# Substitutions in a nanobody designed against a 2Fe-2S ferredoxin

The target was a 2Fe-2S ferredoxin from Hyphomicrobiales.

Target sequence: MTRLIVTAGDGTRHEVEAADGLSLMEALRPLDIGIAGECEGSAACASCHVWVADAWIARLPEPEDAEADMLDCAFNTRAGSRLSCQLRVGPELEGLEVTVPHA

Starting nanobody, numbered sequentially along the chain: EVQLVESGGGLVQPGRSLTLSCAASGFTDSSYPMGWYRQAPGKQRELVAAILLENTGYADSVKGRFTISRDNAKNSIYLQMNSLRPEDTALYYCARKEKRGLWEDGVWGQGTQVTVSS

Structure prediction before any mutation:
Amino acid sequence: MTRLIVTAGDGTRHEVEAADGLSLMEALRPLDIGIAGECEGSAACASCHVWVADAWIARLPEPEDAEADMLDCAFNTRAGSRLSCQLRVGPELEGLEVTVPHA
Amino acid sequence: EVQLVESGGGLVQPGRSLTLSCAASGFTDSSYPMGWYRQAPGKQRELVAAILLENTGYADSVKGRFTISRDNAKNSIYLQMNSLRPEDTALYYCARKEKRGLWEDGVWGQGTQVTVSS
């Protein structure tokens, strides 16, 4: 189990315990806070878009081309933008902080 | 230098359709993200639709009603706007950005006016 910290667009914080091996999208989708998986995690949509906290950006693997290309079409992007379906829950993500993108 | 020219705007009644076109002159290709912004009177510009290769994105307010498309042979993008509403009234801009870049740093057209009114 890995602990994740998610801030919704309205500023509400959630602490989530997620099974290792899930995608970050799968761990967050049950919270019903605006994280969807319309393309079922294929990086063909941005419905799983999250902002990764600044302290975490360099700790994550670089996005692959498909993720980066989809992010170029995503809304409200910033330096820490990632598709949560492309991140795998595991011990290296313990305490990860993400925010649901908002205007 | 790249220049973007929008066309196809006009006055239409609610529920009708319009197609906007954006022709790019100068060097650009499908590897550059392109999109449509709009600005209603007294409001900030907002991204409405974007396209890069086979990827598309839409604002929630237009999903299911608007479709962005690209014709690489004509160096153009289009915005098909169906079921138009008065709140879609705005100046519509075509924009192009660098991959991994910011829209605000990109190239912008002068805009085409869409007015939805009885």

Nothing was measured in the laboratory; all structures and effects were computational predictions.

## Step 1: Ala50Asn

Ala50Asn was predicted to be severely damaging. In the starting design, which served as the first parent, Ala50 of CDR2 rested against target Cys73. The variant could not be placed reliably on the target, suggesting that a larger, polar side chain fitted this spot poorly.

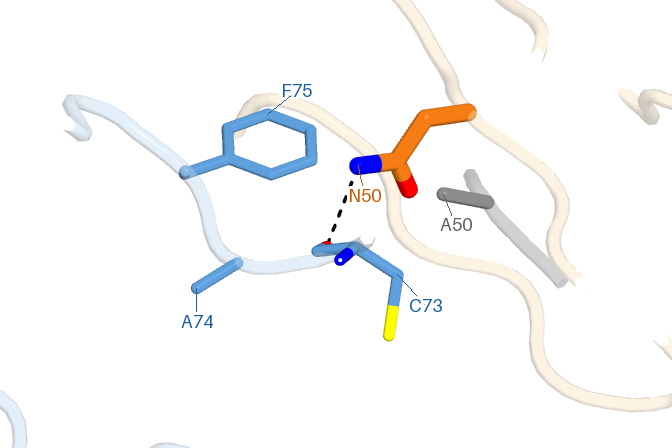
Ala50Asn near target Cys73, Ala74 and Phe75, with the old side chain in gray, the new one in orange and target residues in blue. In every panel, a dashed line is a polar contact in that particular model; a bond that most other predictions lack is treated as absent in the text.

## Step 2: Pro33Ala + Asn55Leu

Pro33Ala + Asn55Leu came out behind the parent in the prediction. Pro33 of CDR1 had contacted target Asp72, and Asn55 of CDR2 had contacted target Met70. The variant's binding mode was uncertain, and the loss of the rigid proline ring could not be separated from that of the polar amide.

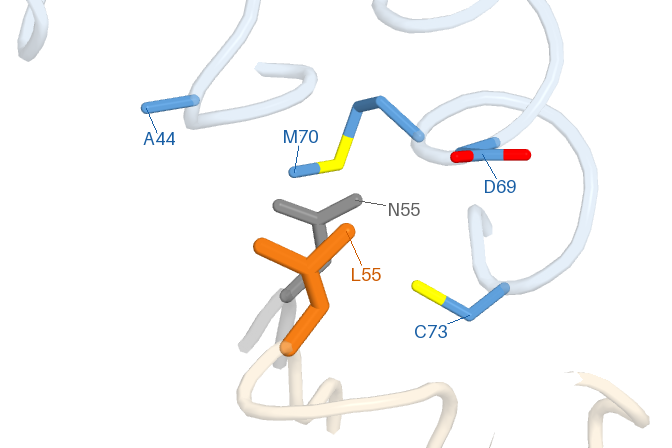
Asn55Leu with target Ala44, Asp69, Met70 and Cys73.

## Step 3: Ile51Leu + Arg100Ala

Ile51Leu + Arg100Ala produced a large predicted loss. Ile51 of CDR2 had only grazed target Cys73. Arg100 of CDR3 had formed salt bridges with target Asp69 and Asp72, lain against Ala68 and hydrogen-bonded to its backbone, and bonded to Asp72 through its own backbone. No dependable complex emerged. Removal of the arginine side chain was the likelier cause, although the pair did not isolate it.

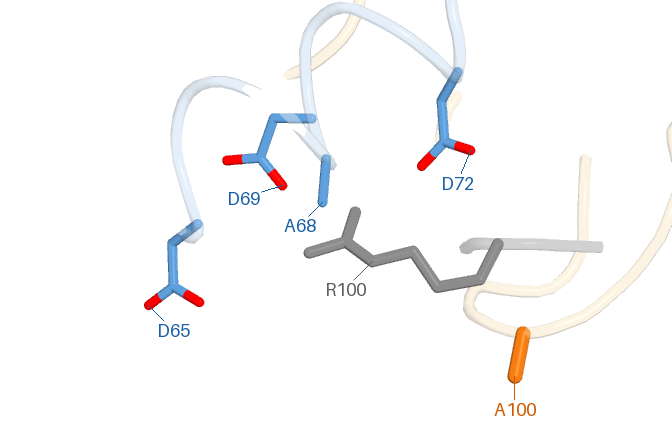
Arg100Ala with target Asp65, Ala68, Asp69 and Asp72.

## Step 4: Asn55Val + Lys99Asn

Asn55Val + Lys99Asn was predicted to diminish binding. It placed a branched, nonpolar residue where Asn55 had met target Met70 and removed the charge by which Lys99 of CDR3 had paired with target Asp69. The new contacts were unresolved, and either change could have been responsible.

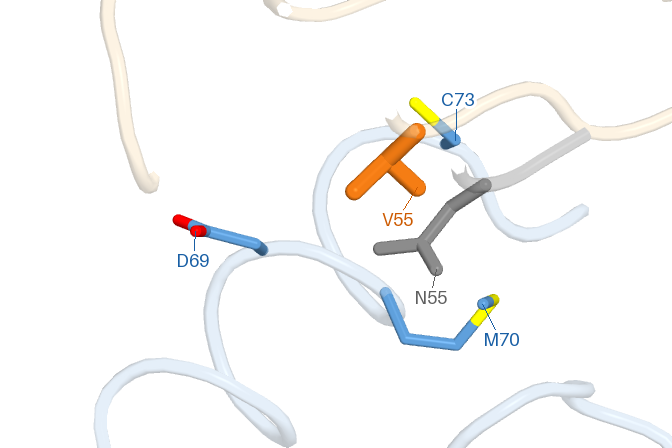
Asn55Val beside target Asp69, Met70 and Cys73.

## Step 5: Tyr58Asp

Tyr58Asp was predicted to be deleterious. Tyr58 of CDR2 had made only marginal contact with target Phe75, and the variant had no well-defined placement. So slight a contact explained little, though added negative charge may have been unfavorable against an acidic site.

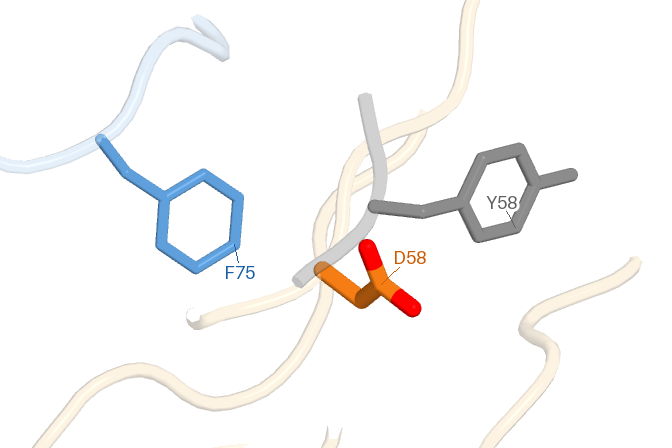
Tyr58Asp beside target Phe75.

## Step 6: Gly57Phe

With Gly57Phe, the design fell far behind in the prediction. Gly57 of CDR2 had lain just within reach of target Cys73 and Phe75. No reliable arrangement was found for the variant, possibly because the ring lacked room or because the backbone needed the flexibility of glycine.

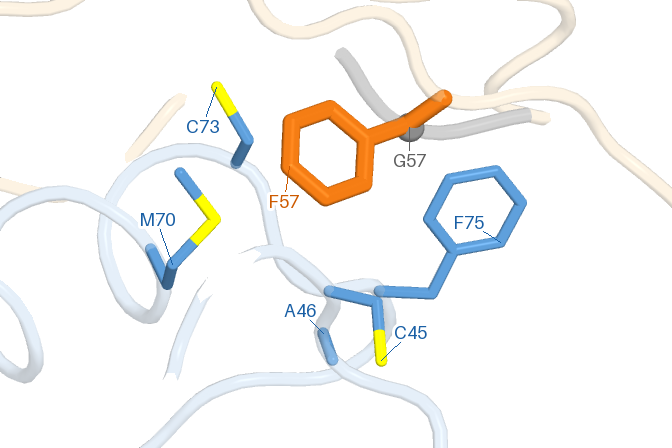
Gly57Phe with target Cys45, Ala46, Met70, Cys73 and Phe75.

## Step 7: Arg100Phe

Arg100Phe was predicted to diminish binding sharply. Phenylalanine retained bulk but could not reproduce the salt bridges to target Asp69 and Asp72, and the modelled complex became uncertain. This single substitution supported the inference that the acidic helix required charge and hydrogen bonding from this position.

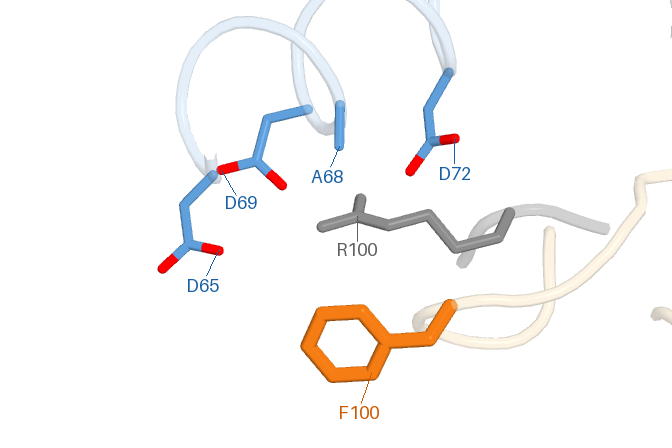
Arg100Phe with target Asp65, Ala68, Asp69 and Asp72.

## Step 8: Lys99Tyr

A large predicted loss followed Lys99Tyr. A neutral aromatic residue replaced the lysine that had formed a salt bridge with target Asp69, and no trustworthy pose remained. As with the asparagine in step 4, loss of positive charge was a plausible cause.

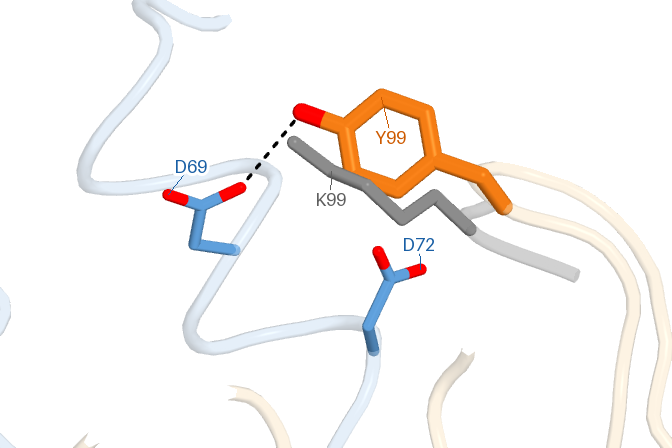
Lys99Tyr near target Asp69 and Asp72.

## Step 9: Asn55Tyr + Thr56Ile

Asn55Tyr + Thr56Ile was predicted to be neutral. In CDR2, Tyr55 kept the contact with target Met70 and added one with Asp69, while Ile56, like the threonine, only brushed target Met70 and Cys73. The extra contact brought no net benefit, and the starting design remained the parent.

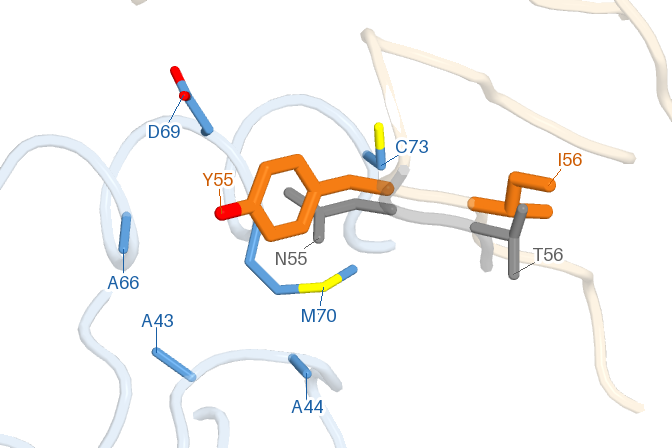
Asn55Tyr + Thr56Ile with target Ala43, Ala44, Ala66, Asp69, Met70 and Cys73.

## Step 10: Tyr58Met

Tyr58Met came out ahead in the prediction and became the parent. Methionine, like tyrosine, scarcely reached target Phe75, so the contacts did not explain the gain. A flexible, uncharged side chain may simply have been easier to accommodate at this edge of the interface.

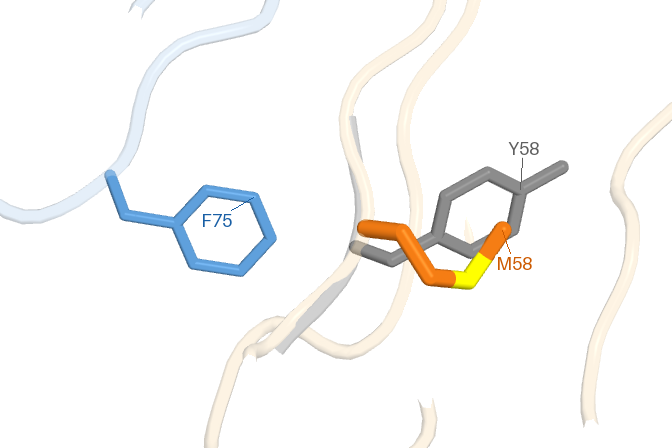
Tyr58Met beside target Phe75.

## Step 11: Trp103Lys

Trp103Lys was predicted to be strongly deleterious. Trp103 of CDR3 had touched target Asp72 only lightly, yet the variant could not be positioned with confidence. An altered loop conformation was one possible reason; adding positive charge near an aspartate was evidently no guarantee of improvement.

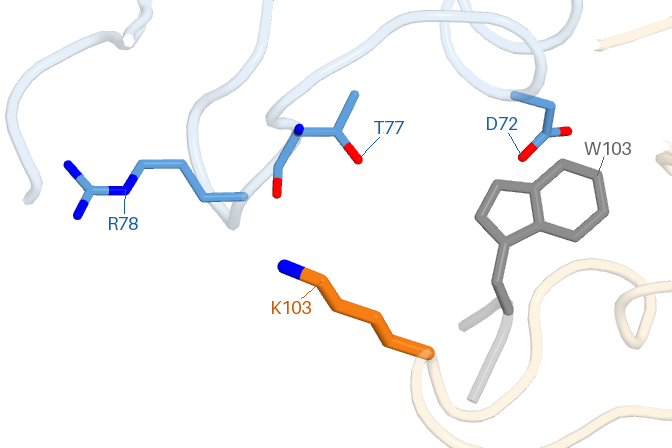
Trp103Lys, with the variant laid onto the earlier design's pose, near target Asp72, Thr77 and Arg78.

## Step 12: Leu53Tyr

Leu53Tyr was predicted to boost binding. Leu53 of CDR2 had hardly reached target Asp69, whereas tyrosine lay against it, probably because the longer, flat side chain spanned the gap to the helix. Tyr53 was carried forward alongside Met58.

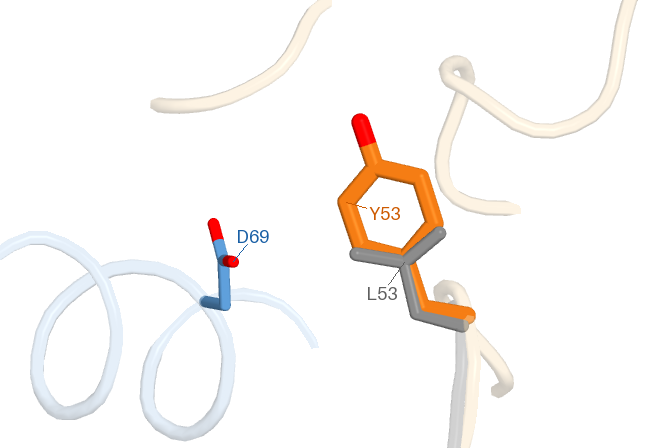
Leu53Tyr beside target Asp69.

## Step 13: Tyr53Arg

Tyr53Arg gave a predicted loss against the new parent. Arginine replaced the ring's contact with a salt bridge to target Asp69, while binder Arg100 lost its hydrogen bond to the backbone of target Ala68. The new ion pair apparently did not compensate for these changes.

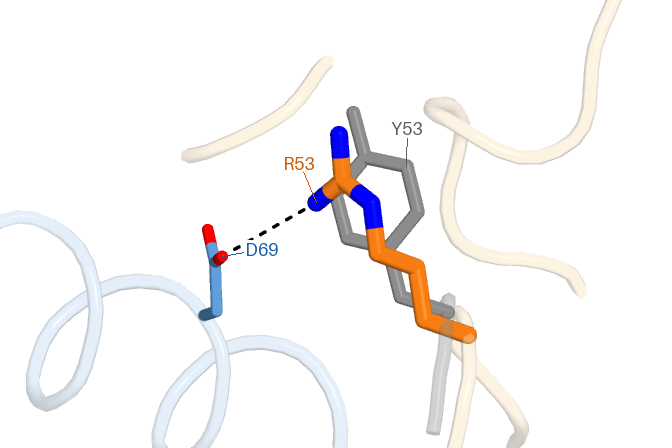
Tyr53Arg beside target Asp69.

## Step 14: Lys99Arg

Lys99Arg was predicted to be tolerated, with essentially no change. In this parent, Lys99 made only glancing contact with target Asp69 and Asp72; arginine formed a salt bridge with Asp69. Together with steps 4 and 8, this suggested that positive charge mattered more here than one particular bridge. Lysine was retained.

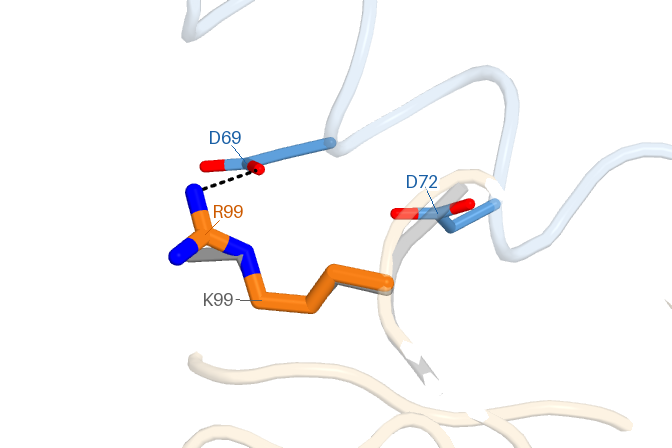
Lys99Arg near target Asp69 and Asp72.

## Step 15: Thr56Ser

The predicted effect of Thr56Ser was neutral, and the parent was kept. Both residues sat at the fringe of target Met70 and Cys73. Along with the isoleucine in step 9, this pointed to a permissive position.

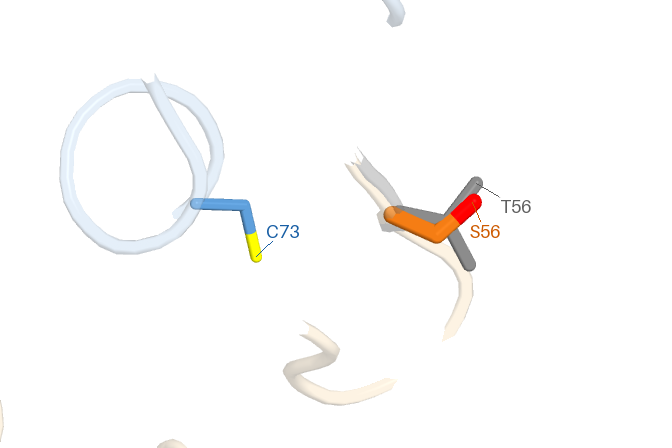
Thr56Ser beside target Cys73.

## Step 16: Met58Trp

Met58Trp came out far behind in the prediction. Contact with target Phe75 stayed minimal, and a salt bridge appeared between binder Lys63 and target Glu38. These contacts did not account for the loss, although methionine had now outperformed two aromatic residues, suggesting that bulky rings fitted less well here.

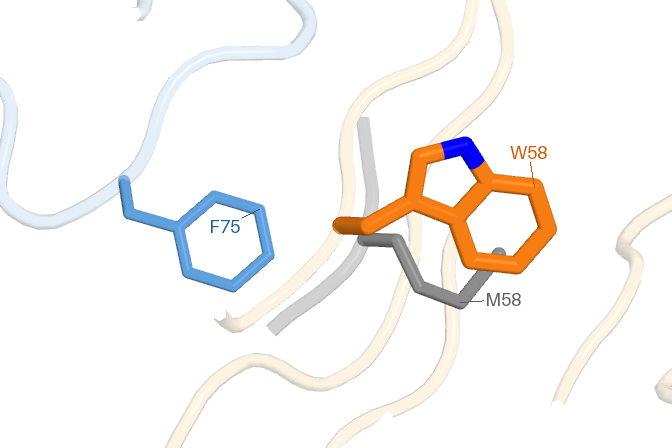
Met58Trp beside target Phe75.

## Step 17: Tyr53Trp

Tyr53Trp was predicted to be damaging. Despite its size, tryptophan only skimmed target Asp69, against which tyrosine had rested. The contact therefore seemed to depend on tyrosine's shape or hydroxyl group more than on aromatic character alone.

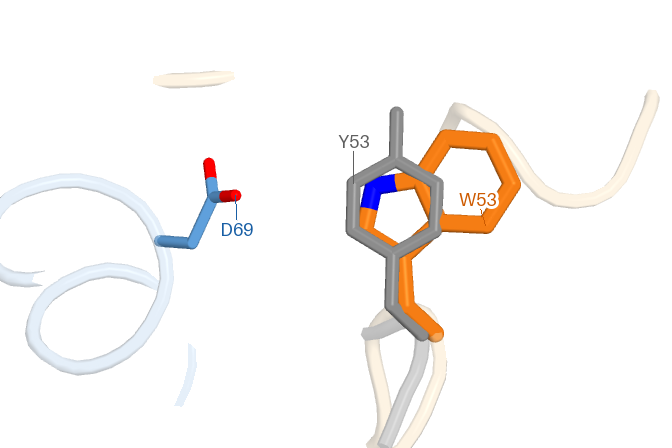
Tyr53Trp beside target Asp69.

## Step 18: Ala59Lys + Trp103Asn

Ala59Lys + Trp103Asn was predicted to be advantageous, and both substitutions entered the parent. Lys59 of CDR2 maintained alanine's contact with target Phe75. Whereas Trp103 had grazed target Asp72, Asn103 hydrogen-bonded to the backbone of target Ala74 and Asn76 and, through its own backbone, to Thr77. Neighboring binder Leu102 also settled against target Thr77 and Arg78.

In exchange, binder Lys97 lost its packing and salt bridge with target Asp72, and binder Arg100 lost its hydrogen bond to the backbone of target Ala68. A short amide suits exposed backbone groups, so engagement of the target loop may have outweighed these losses, but neither substitution was tested alone.

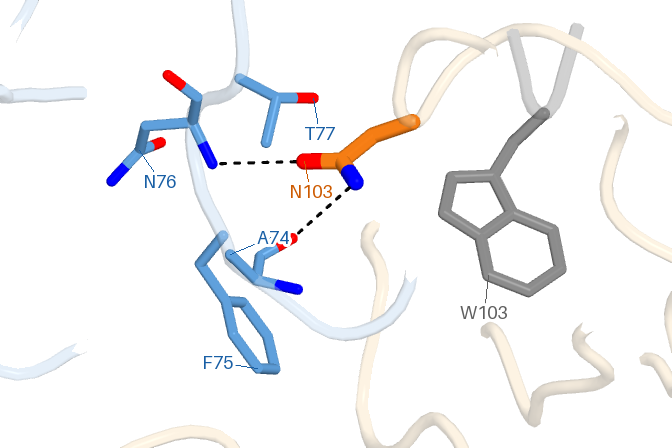
Trp103Asn, with the old binder laid onto the new pose, near target Ala74, Phe75, Asn76 and Thr77.

## Step 19: Tyr53Asp

Tyr53Asp resulted in a large predicted loss. It replaced the ring that lay against target Asp69 with a short, acidic side chain, and no credible binding mode was obtained. Lost packing and repulsion between the carboxylates probably both contributed.

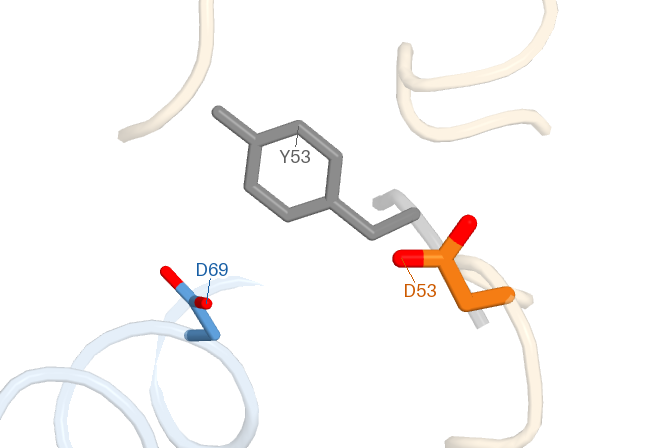
Tyr53Asp beside target Asp69.

## Leu53Tyr + Tyr58Met + Ala59Lys + Trp103Asn

The best design combined the substitutions from steps 10, 12 and 18 and came out far ahead of the starting nanobody in the prediction, with a confidently modelled interface.

Final sequence: EVQLVESGGGLVQPGRSLTLSCAASGFTDSSYPMGWYRQAPGKQRELVAAILYENTGMKDSVKGRFTISRDNAKNSIYLQMNSLRPEDTALYYCARKEKRGLNEDGVWGQGTQVTVSS

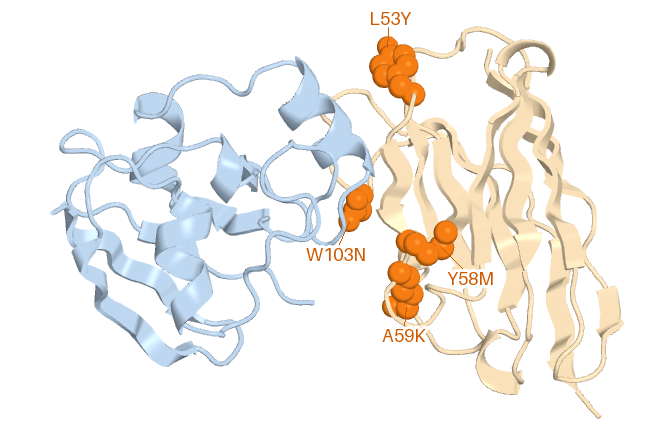
The whole final complex, with the target in pale blue, the binder in pale orange and side chains that differ from the start as orange spheres.

Along the target's acidic helix, the predictions favored arginine at binder position 100, which in the final design formed salt bridges with target Asp65, Asp69 and Asp72. They also favored lysine or arginine at binder position 99 and tyrosine at 53, against target Asp69. Binder Pro33, Ala50, Leu52 and Asn55 completed the packing along this helix.

At the adjoining target loop, the favored design placed binder Leu47 and Lys59 against Phe75 and binder Leu102 against Thr77 and Arg78, while its Asn103, introduced together with Lys59, hydrogen-bonded to the target backbone. Flexible methionine was preferred at binder position 58, and position 56 accepted variation.

The predictions disfavored replacing the binder's small Ala50 or Gly57 with the larger residues tried, removing positive charge at 99 or 100, and placing aspartate or tryptophan at 53 or 58. Arginine at 53 and lysine at 103 also fell behind, so even against this acidic site, positive charge was favored only at particular positions.